Nanobody designs against a molybdopterin synthase sulfur carrier subunit

The surface this nanobody covers is formed by short helical stretches rich in valine and proline, with neighboring loops and acidic side chains. It belongs to the molybdopterin synthase sulfur carrier subunit of Candidatus Bipolaricaulota, shown here as a sequence that may be just one domain. All structures and binding effects below are computed, not measured.

Target: MKISVKLFGEFRAVVGADRLDLDLPEGTTCGEALRILAEREPVLGPLLFKEGRLREHLHVFVNGRNVAHLRGEATRLASGDAMTFFPPISGG

Starting nanobody: QVQLQESGGGLVQAGSSLRLACAATGSTAHIFNMGWYRQAPGKQRGMVAIITRGGREVYADSVKGRFTISRDNAKNTVYLQMNSLKPEDTATYYCHALEVRITGGIQTRTHYWGQGTQVTVSS

Predicted complex (target, then binder):
């Protein structure tokens, strides 16, 4: 299945692209897709993960819906889905 | 084509420092970021540090505070200053460059790898 990943802010700046396309196994979850993305674009690894875990304040969206309101990292993806994530809001 | 040449590896005692260098030559105008990866025997290759054309730096947690990446944009050369080396830093260190081209709205991403330089840290 194929999904698109939209990149903003710091993620866009370090990747050098507005969007990446991923070809994923059927039944891939949001969390698995983020790990595959970090393998493909290693610069994203430290930005998405700390100590093997998704960073706590990262906001992840699938088709405009925050996955915190779905199944979190276990949210299943479908062909044609659009995923994006925003850096945490920093207090400075 | 881009060619990457690493230098500066070696055998050192724990607590020592080394500086790696990687020169990019060839068609380098579209290199977006460069960096260092390492692979120990029996392990997967892992990111160490990356620097973008704009100077943004990204580090693996295991090296943050000990390693510093820098870039000479005029020479398309990146450096990795490795301080306070530990036996667990022992690995083959590979230079990497990402080329990004946009032609007719189509983005092409090409990953280039060096041949690797050995860093061995004895206790």
């Amino acid at each position: 299945m194929k999904i698109s990943v939209k990149l903003f802010g710091e993620f866009r700046a370090v990747v050098g692209a507005d969007r990446l396309d991923l070809d994923l196994p059927e039944g891939t979850t949001c969390g698995e897709a983020l790990r595959i993305l970090a393998e493909r674009e290693p610069v994203l690894g430290p930005l998405l993960f700390k100590e093997g875990r998704l960073r706590e304040h990262l906001h992840v969206f699938v088709n405009g819906r925050n996955v915190a309101h779905l199944r979190g990292e276990a949210t299943r993806l479908a062909s044609g889905d659009a995923m994006t994530f925003f850096p945490p809001i920093s207090g400075g | 084509q881009v060619q990457l040449q690493e230098s500066g590896g070696g055998l050192v005692q724990a607590g020592s420092s080394l500086r790696l260098a990687c020169a990019a030559t060839g068609s380098t105008a579209h290199i977006f970021n460069m960096g260092w990866y390492r692979q120990a025997p029996g392990k997967q290759r892992g990111m160490v540090a990356i620097i973008t054309r704009g100077g943004r730096e990204v580090y693996a947690d295991s090296v943050k505070g000990r390693f510093t990446i820098s870039r000479d944009n005029a020479k398309n050369t990146v450096y990795l200053q490795m301080n306070s080396l530990k036996p667990e830093d022992t690995a083959t260190y590979y230079c990497h460059a990402l080329e990004v081209r946009i032609t007719g709205g189509i983005q092409t991403r090409t990953h280039y790898w060096g041949q690797g330089t050995q860093v061995t840290v004895s206790s």

Residues are numbered sequentially along each chain, without an antibody numbering scheme. Every swap is in the binder, and target residues are identified as such. Each variant is built on and compared with the template, the best design so far, which changes only where stated.

1. True or false: with F32E and N33R, the binder no longer binds as well as the starting template? In CDR1, F32 lies across target A13 through G16, and N33 hydrogen-bonds to the backbone of target V14. False; it is predicted to bind better, and becomes the template. E32 makes no lasting contact, while R33 keeps the hydrogen bond and reaches target V43. In CDR3, V100 now meets target G16 and Q107 bonds to the target D18 backbone, though binder contacts from R56 to target V14 and from R109 to target L20 disappear. Arginine's reach may help, but neither swap can be credited alone.

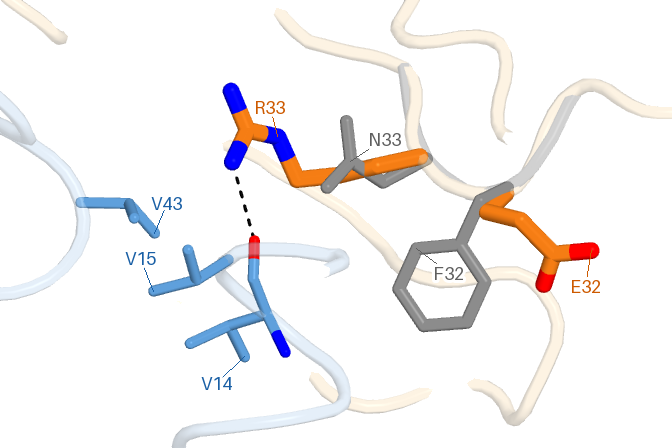
F32E and N33R near target V14, V15 and V43, with the old binder laid onto the new pose, old side chains gray, new ones orange and target residues blue. Each close-up shows one of several predicted models, with close polar atoms joined by dashes; a bond that most other predictions lack is treated as absent in the text.

2. What is the best estimate of whether E32F with R33I strengthens, weakens or preserves binding? E32 has no stable partner, while R33 bonds to the target V14 backbone and touches target V43. Weakens, by this estimate. F32 rests on target V15 and G16, but I33 only grazes target V14. Contacts shift elsewhere too, including a new salt bridge from binder D61 to target R55. Isoleucine's side chain cannot donate a hydrogen bond, a plausible cause of the decline.

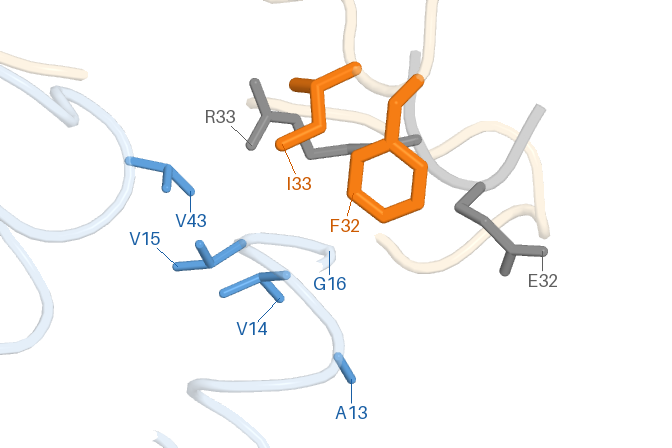
R33I and E32F near target A13, V14, V15, G16 and V43.

3. What's the binding verdict on Y59K with R109I? Y59, in CDR2, just brushes target P46. R109, in CDR3, bonds to the target V15 backbone, lies against target G16 and forms a salt bridge with target E41. Unfavorable: much weaker predicted binding. No reliable complex emerges. Isoleucine offers neither R109's charge nor its hydrogen bonding, making it the likelier cause.

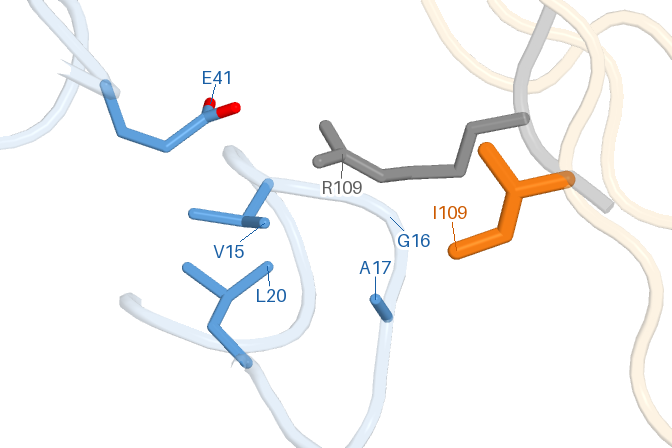
R109I near target V15, G16 and E41.

4. True or false: V58P with L98F leaves the binder binding less well than the template? V58, in CDR2, nestles against target V43, P46 and L47; L98, in CDR3, skims target V15 and G16. True, it is predicted to bind far less well, with no dependable placement. Proline may distort the backbone beside that hydrophobic patch, or phenylalanine may crowd its neighbors.

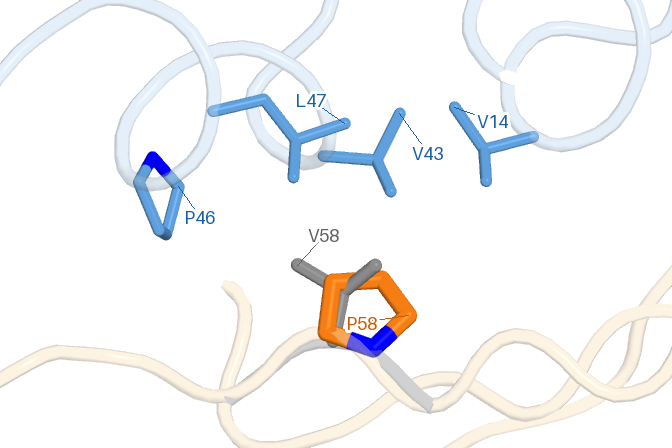
V58P near target V43, P46 and L47, with the variant laid onto the earlier design's pose.

5. Do R33K and T52N strengthen, weaken or preserve binding? R33 contacts target V43 and bonds to the target V14 backbone, while T52, in CDR2, leans on target V14. They roughly preserve it, by this estimate, and the template stays. In a different pose, K33 retains the backbone bond and touches target G16, while N52 finds no consistent partner. Another long, positive hydrogen-bond donor seems able to stand in for R33.

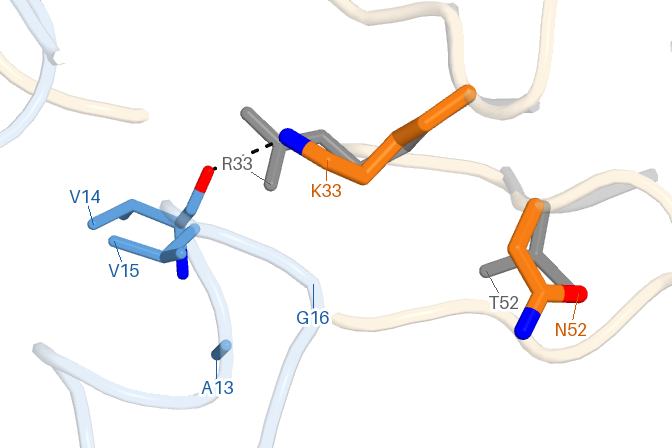
R33K and T52N near target V14, V15 and G16, with the old binder laid onto the new pose.

6. What's the verdict on R33I with R56I? R33 bonds to the target V14 backbone and touches target V43; R56, in CDR2, lies along target E10 and forms a salt bridge with it. Unfavorable: binding is predicted to be much weaker, and the binder's position is unresolved. Both side chains lose their polar groups, but I33 is shared with variant 2, which casts more suspicion on it.

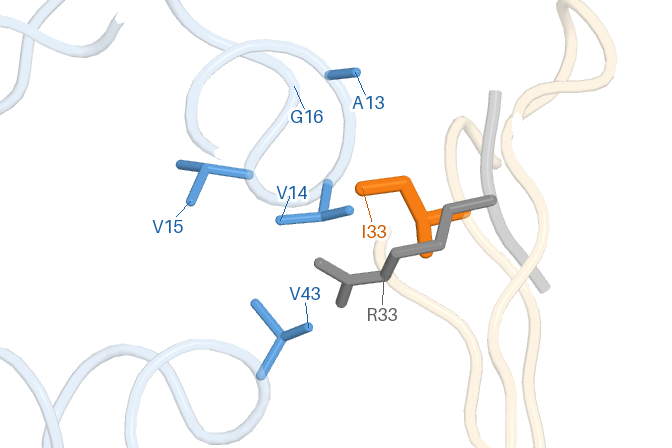
R33I near target V14, V15 and V43.

7. True or false: with Y59V and L98T, the binder falls short of the template? Y59 has only slight contact with target P46, as does L98 with target V15 and G16. True, by a wide predicted margin, and no trustworthy arrangement is found. Such faint contacts do not explain the drop; these residues may instead support the binder's own shape.

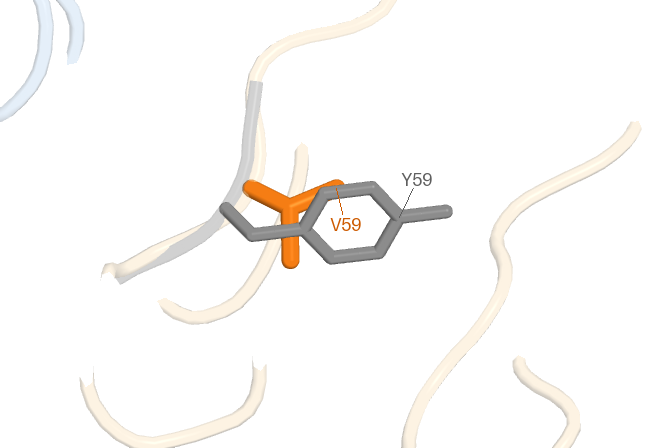
Y59V, with no target residue close enough to be drawn.

8. Is V58G with L98T expected to strengthen, weaken or preserve binding? V58 sits against target V43, P46 and L47, and L98 brushes target V15 and G16. Weaken it greatly, by this estimate, leaving the docking uncertain. Glycine removes the side chain covering the hydrophobic patch, but L98T also appears in variant 7 and could be responsible.

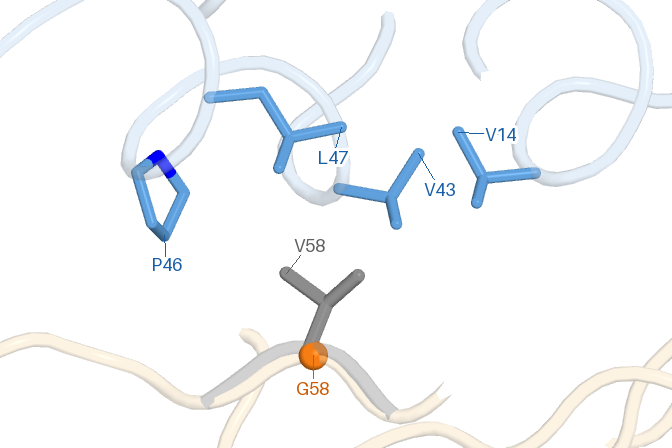
V58G near target V43, P46 and L47, with the variant laid onto the earlier design's pose.

9. What's the binding verdict on R33Y with R109F? R33 bonds to the backbone of target V14, and R109 to that of target V15 while pairing with target E41. Unfavorable: far weaker predicted binding, without a credible complex. Rigid rings probably cannot reproduce the way flexible arginines reach these backbone atoms, and the salt bridge becomes impossible.

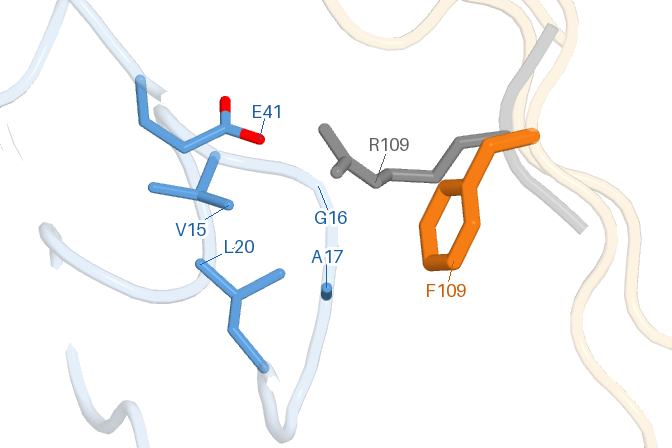
R109F near target V15, G16 and E41, with the variant laid onto the earlier design's pose.

10. True or false: with R56I and Y59R, the binder no longer binds as well as the template? R56 lies against target E10 in a salt bridge, and Y59 grazes target P46. False; it is predicted to bind far better, and both swaps enter the template. I56 touches target E10 and V14, binder I50 also gains contact with target V14, and R59 still only grazes target P46. Burying the valine may be worth more than an exposed salt bridge, although the swaps are not separated. The result also suggests that R33I drives the decline in variant 6.

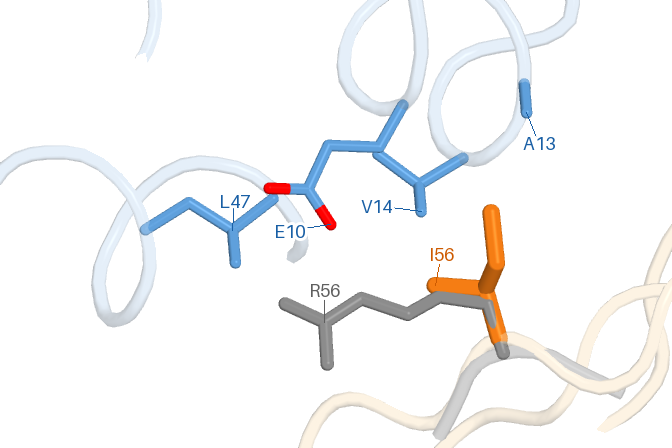
R56I near target E10, V14 and L47.

11. Do T52I and R109K strengthen, weaken or preserve binding? T52 rests on target V14; R109 covers target V15 and G16, bonds to the former's backbone and pairs with target E41. They weaken it sharply, by this estimate, and no convincing pose results. Lysine keeps the charge but lacks arginine's broad hydrogen-bonding tip. The larger I52 could equally be crowding the interface.

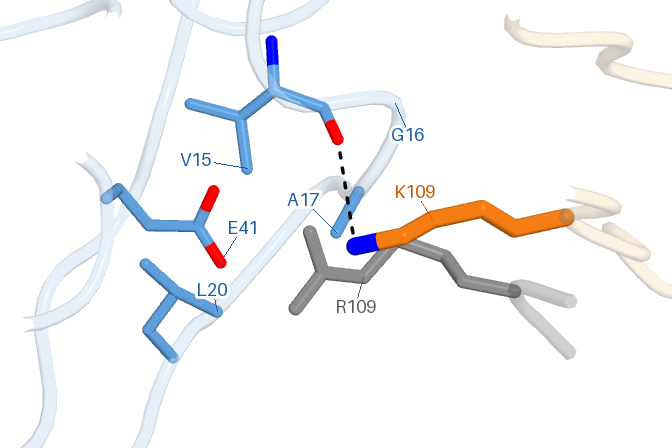
R109K near target V15, G16 and E41.

12. What's the verdict on R59Y with Q107N? R59 skims target P46, while Q107, in CDR3, touches target A17 and bonds to the target D18 backbone. Indifferent: no real change in predicted binding, so the template stands. Y59 is just as peripheral, and the shorter N107 bonds to the target G16 backbone instead. Either amide seems to suit this loop, and the apparently harmless return to tyrosine points to I56 as the main gain in variant 10.

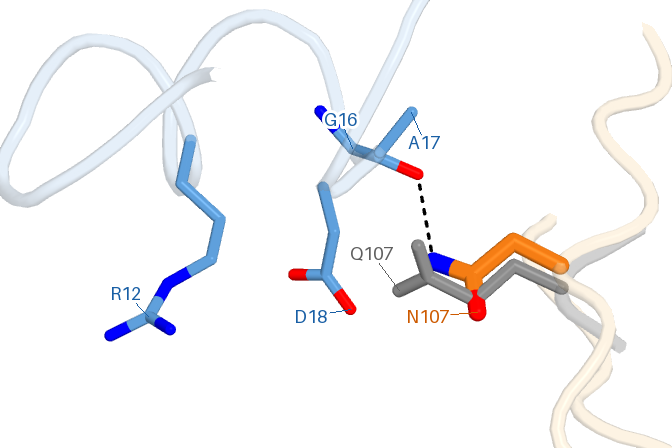
Q107N near target G16, A17 and D18.

13. True or false: R59Q with R109Q binds less well than the template? R59 is at the fringe of target P46; R109 bonds to the target V15 backbone, touches target G16 and pairs with target E41. True, predicted binding is weaker. Q59 stays at the fringe, and Q109 bonds to the backbones of target V15 and G16 but has no salt bridge. Losing that charge pair is the likely cost.

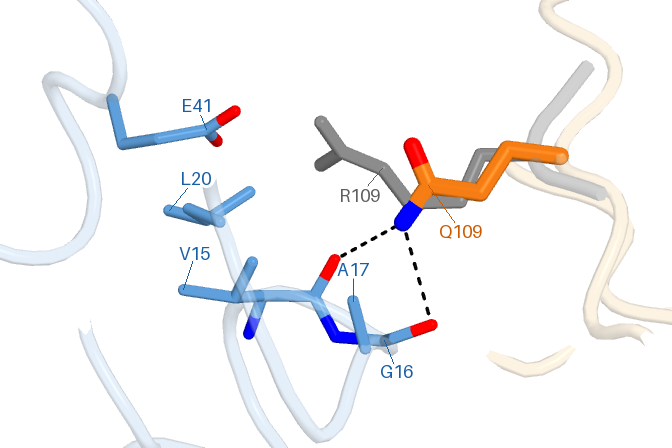
R109Q near target V15, G16 and E41.

14. What is the best estimate for V58I with Q107D: stronger, weaker or unchanged binding? V58 contacts target P46 and L47, and Q107 touches target A17 and bonds to the target D18 backbone. Much weaker, by this estimate. I58 keeps valine's partners, but D107 puts a negative charge beside target D18, and binder I50 loses target V14. Since the similarly sized, neutral N107 is tolerated, repulsion is the likeliest explanation.

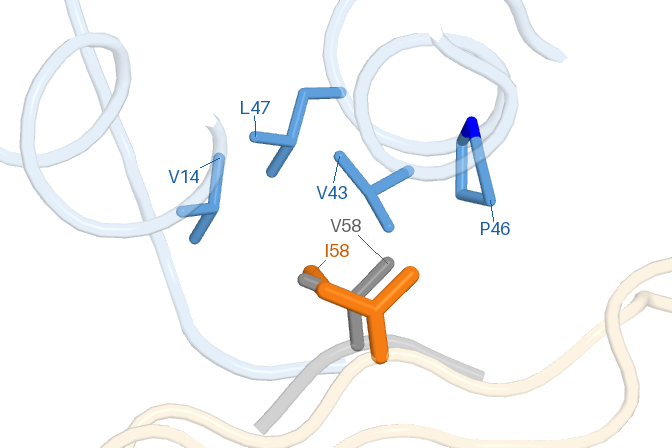
V58I near target V43, P46 and L47.

15. What's the binding verdict on R59K with R109V? R59 brushes target P46, while R109 engages target V15, G16 and E41. Unfavorable: predicted binding falls steeply, and the binder cannot be placed reliably. Short, nonpolar valine can replace neither the backbone bond nor the salt bridge, which probably matters more than the conservative swap at 59.

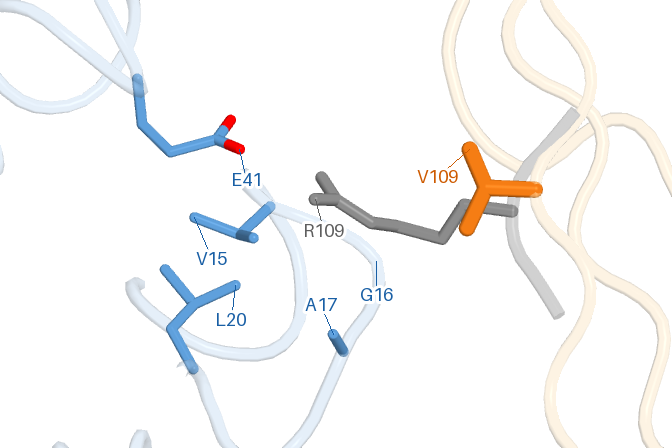
R109V near target V15, G16 and E41.

16. True or false: with R33H and L98Q, the binder no longer matches the template? R33 bonds to the target V14 backbone, and L98 lightly touches target V15 and G16. True, it is predicted to bind far less well, with no settled orientation. Histidine's ring may present its donor at the wrong angle, or polar Q98 may disturb the binder's own packing.

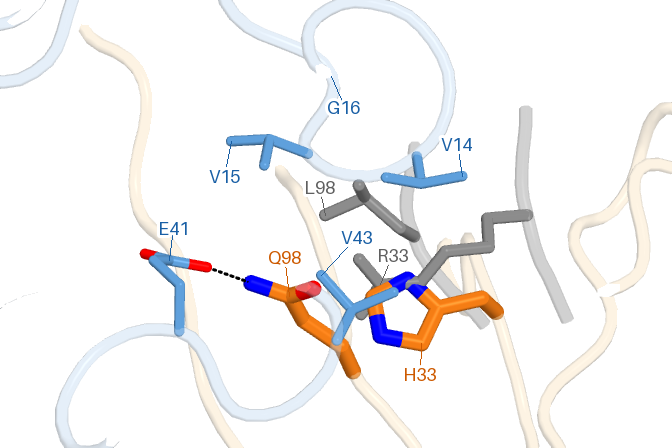
R33H and L98Q near target V14, V15 and G16.

17. Do R33I and V58Y strengthen, weaken or preserve binding? R33 supplies the bond to the target V14 backbone, and V58 lies against target P46 and L47. They weaken it greatly, by this estimate. The pose shifts: I33 touches target V14 and V15 without that bond, and Y58 meets target E10 and L47. Binder H111 gains hydrogen bonds to target R40 and E41, but binder M47, T52 and I56 lose target P42, V14 and E10, respectively. The missing bond and bulky tyrosine may together unseat the interface.

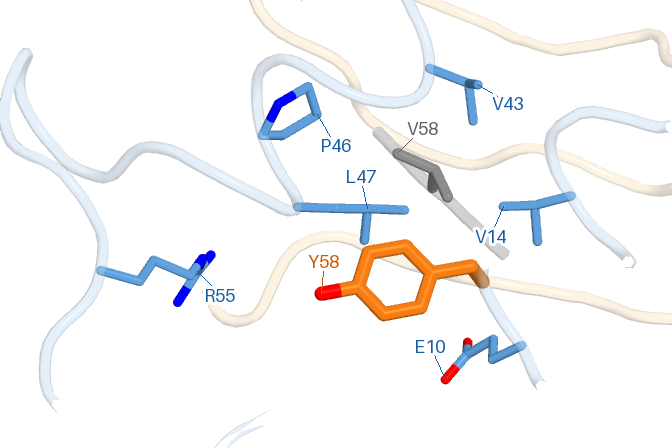
V58Y near target E10, P46 and L47.

18. What's the verdict on R33Y with I56T? R33 bonds to the target V14 backbone, and I56 rests against target E10 and V14. Unfavorable: much weaker predicted binding, and no dependable complex. Both swaps plausibly loosen the hold on target V14, tyrosine by fitting poorly and threonine by offering less hydrophobic surface.

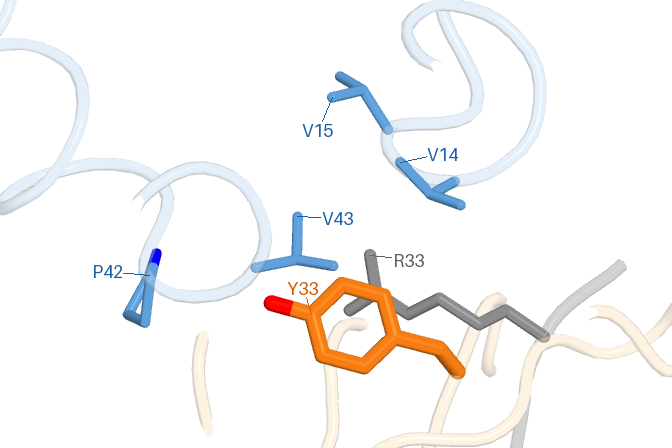
R33Y near target V14, V15, P42 and V43.

19. True or false: with R33Y and V58P, the binder binds less well than the template? R33 bonds to the target V14 backbone, and V58 covers target P46 and L47. True, predicted binding is far weaker, and the pose is undetermined. Each swap has appeared in another much weaker variant, so a misfitting ring, a distorted backbone or both could be responsible.

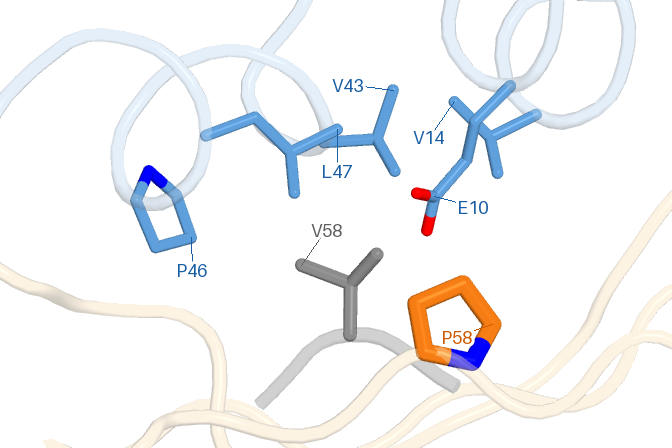
V58P near target V43, P46 and L47.

The best design overall is variant 10, carrying F32E, N33R, R56I and Y59R. It is predicted to bind far better than the start, with moderate confidence in the modelled interface.

Final nanobody: QVQLQESGGGLVQAGSSLRLACAATGSTAHIERMGWYRQAPGKQRGMVAIITRGGIEVRADSVKGRFTISRDNAKNTVYLQMNSLKPEDTATYYCHALEVRITGGIQTRTHYWGQGTQVTVSS

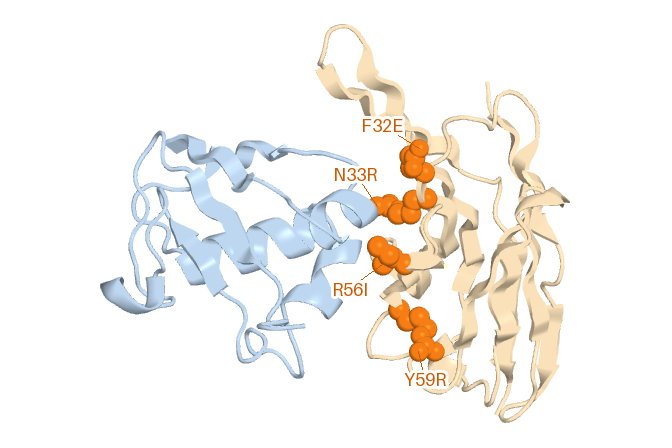
The whole final complex, with the target pale blue, the binder pale orange and side chains that differ from the start as orange spheres.

For this target, the predictions favor a hydrophobic cover beside polar anchors. Binder M47, I50, T52, I56 and V58 cover target V14, P42, V43, P46 and L47, with compact branched side chains preferred at 56 and 58. The anchors are a long, flexible donor at 33, arginine or possibly lysine, for the target V14 backbone; arginine at 109 for the target V15 backbone and E41; and a neutral amide at 107 for the target loop from G16 to D18. Binder positions 32 and 59 make little direct contact.

Because the swaps come in pairs, individual preferences remain inferences. The predictions argue against nonpolar or aromatic side chains at 33 and 109, negative charge at 107, glycine, proline or tyrosine at 58, and replacing L98 despite its slight contact with the target.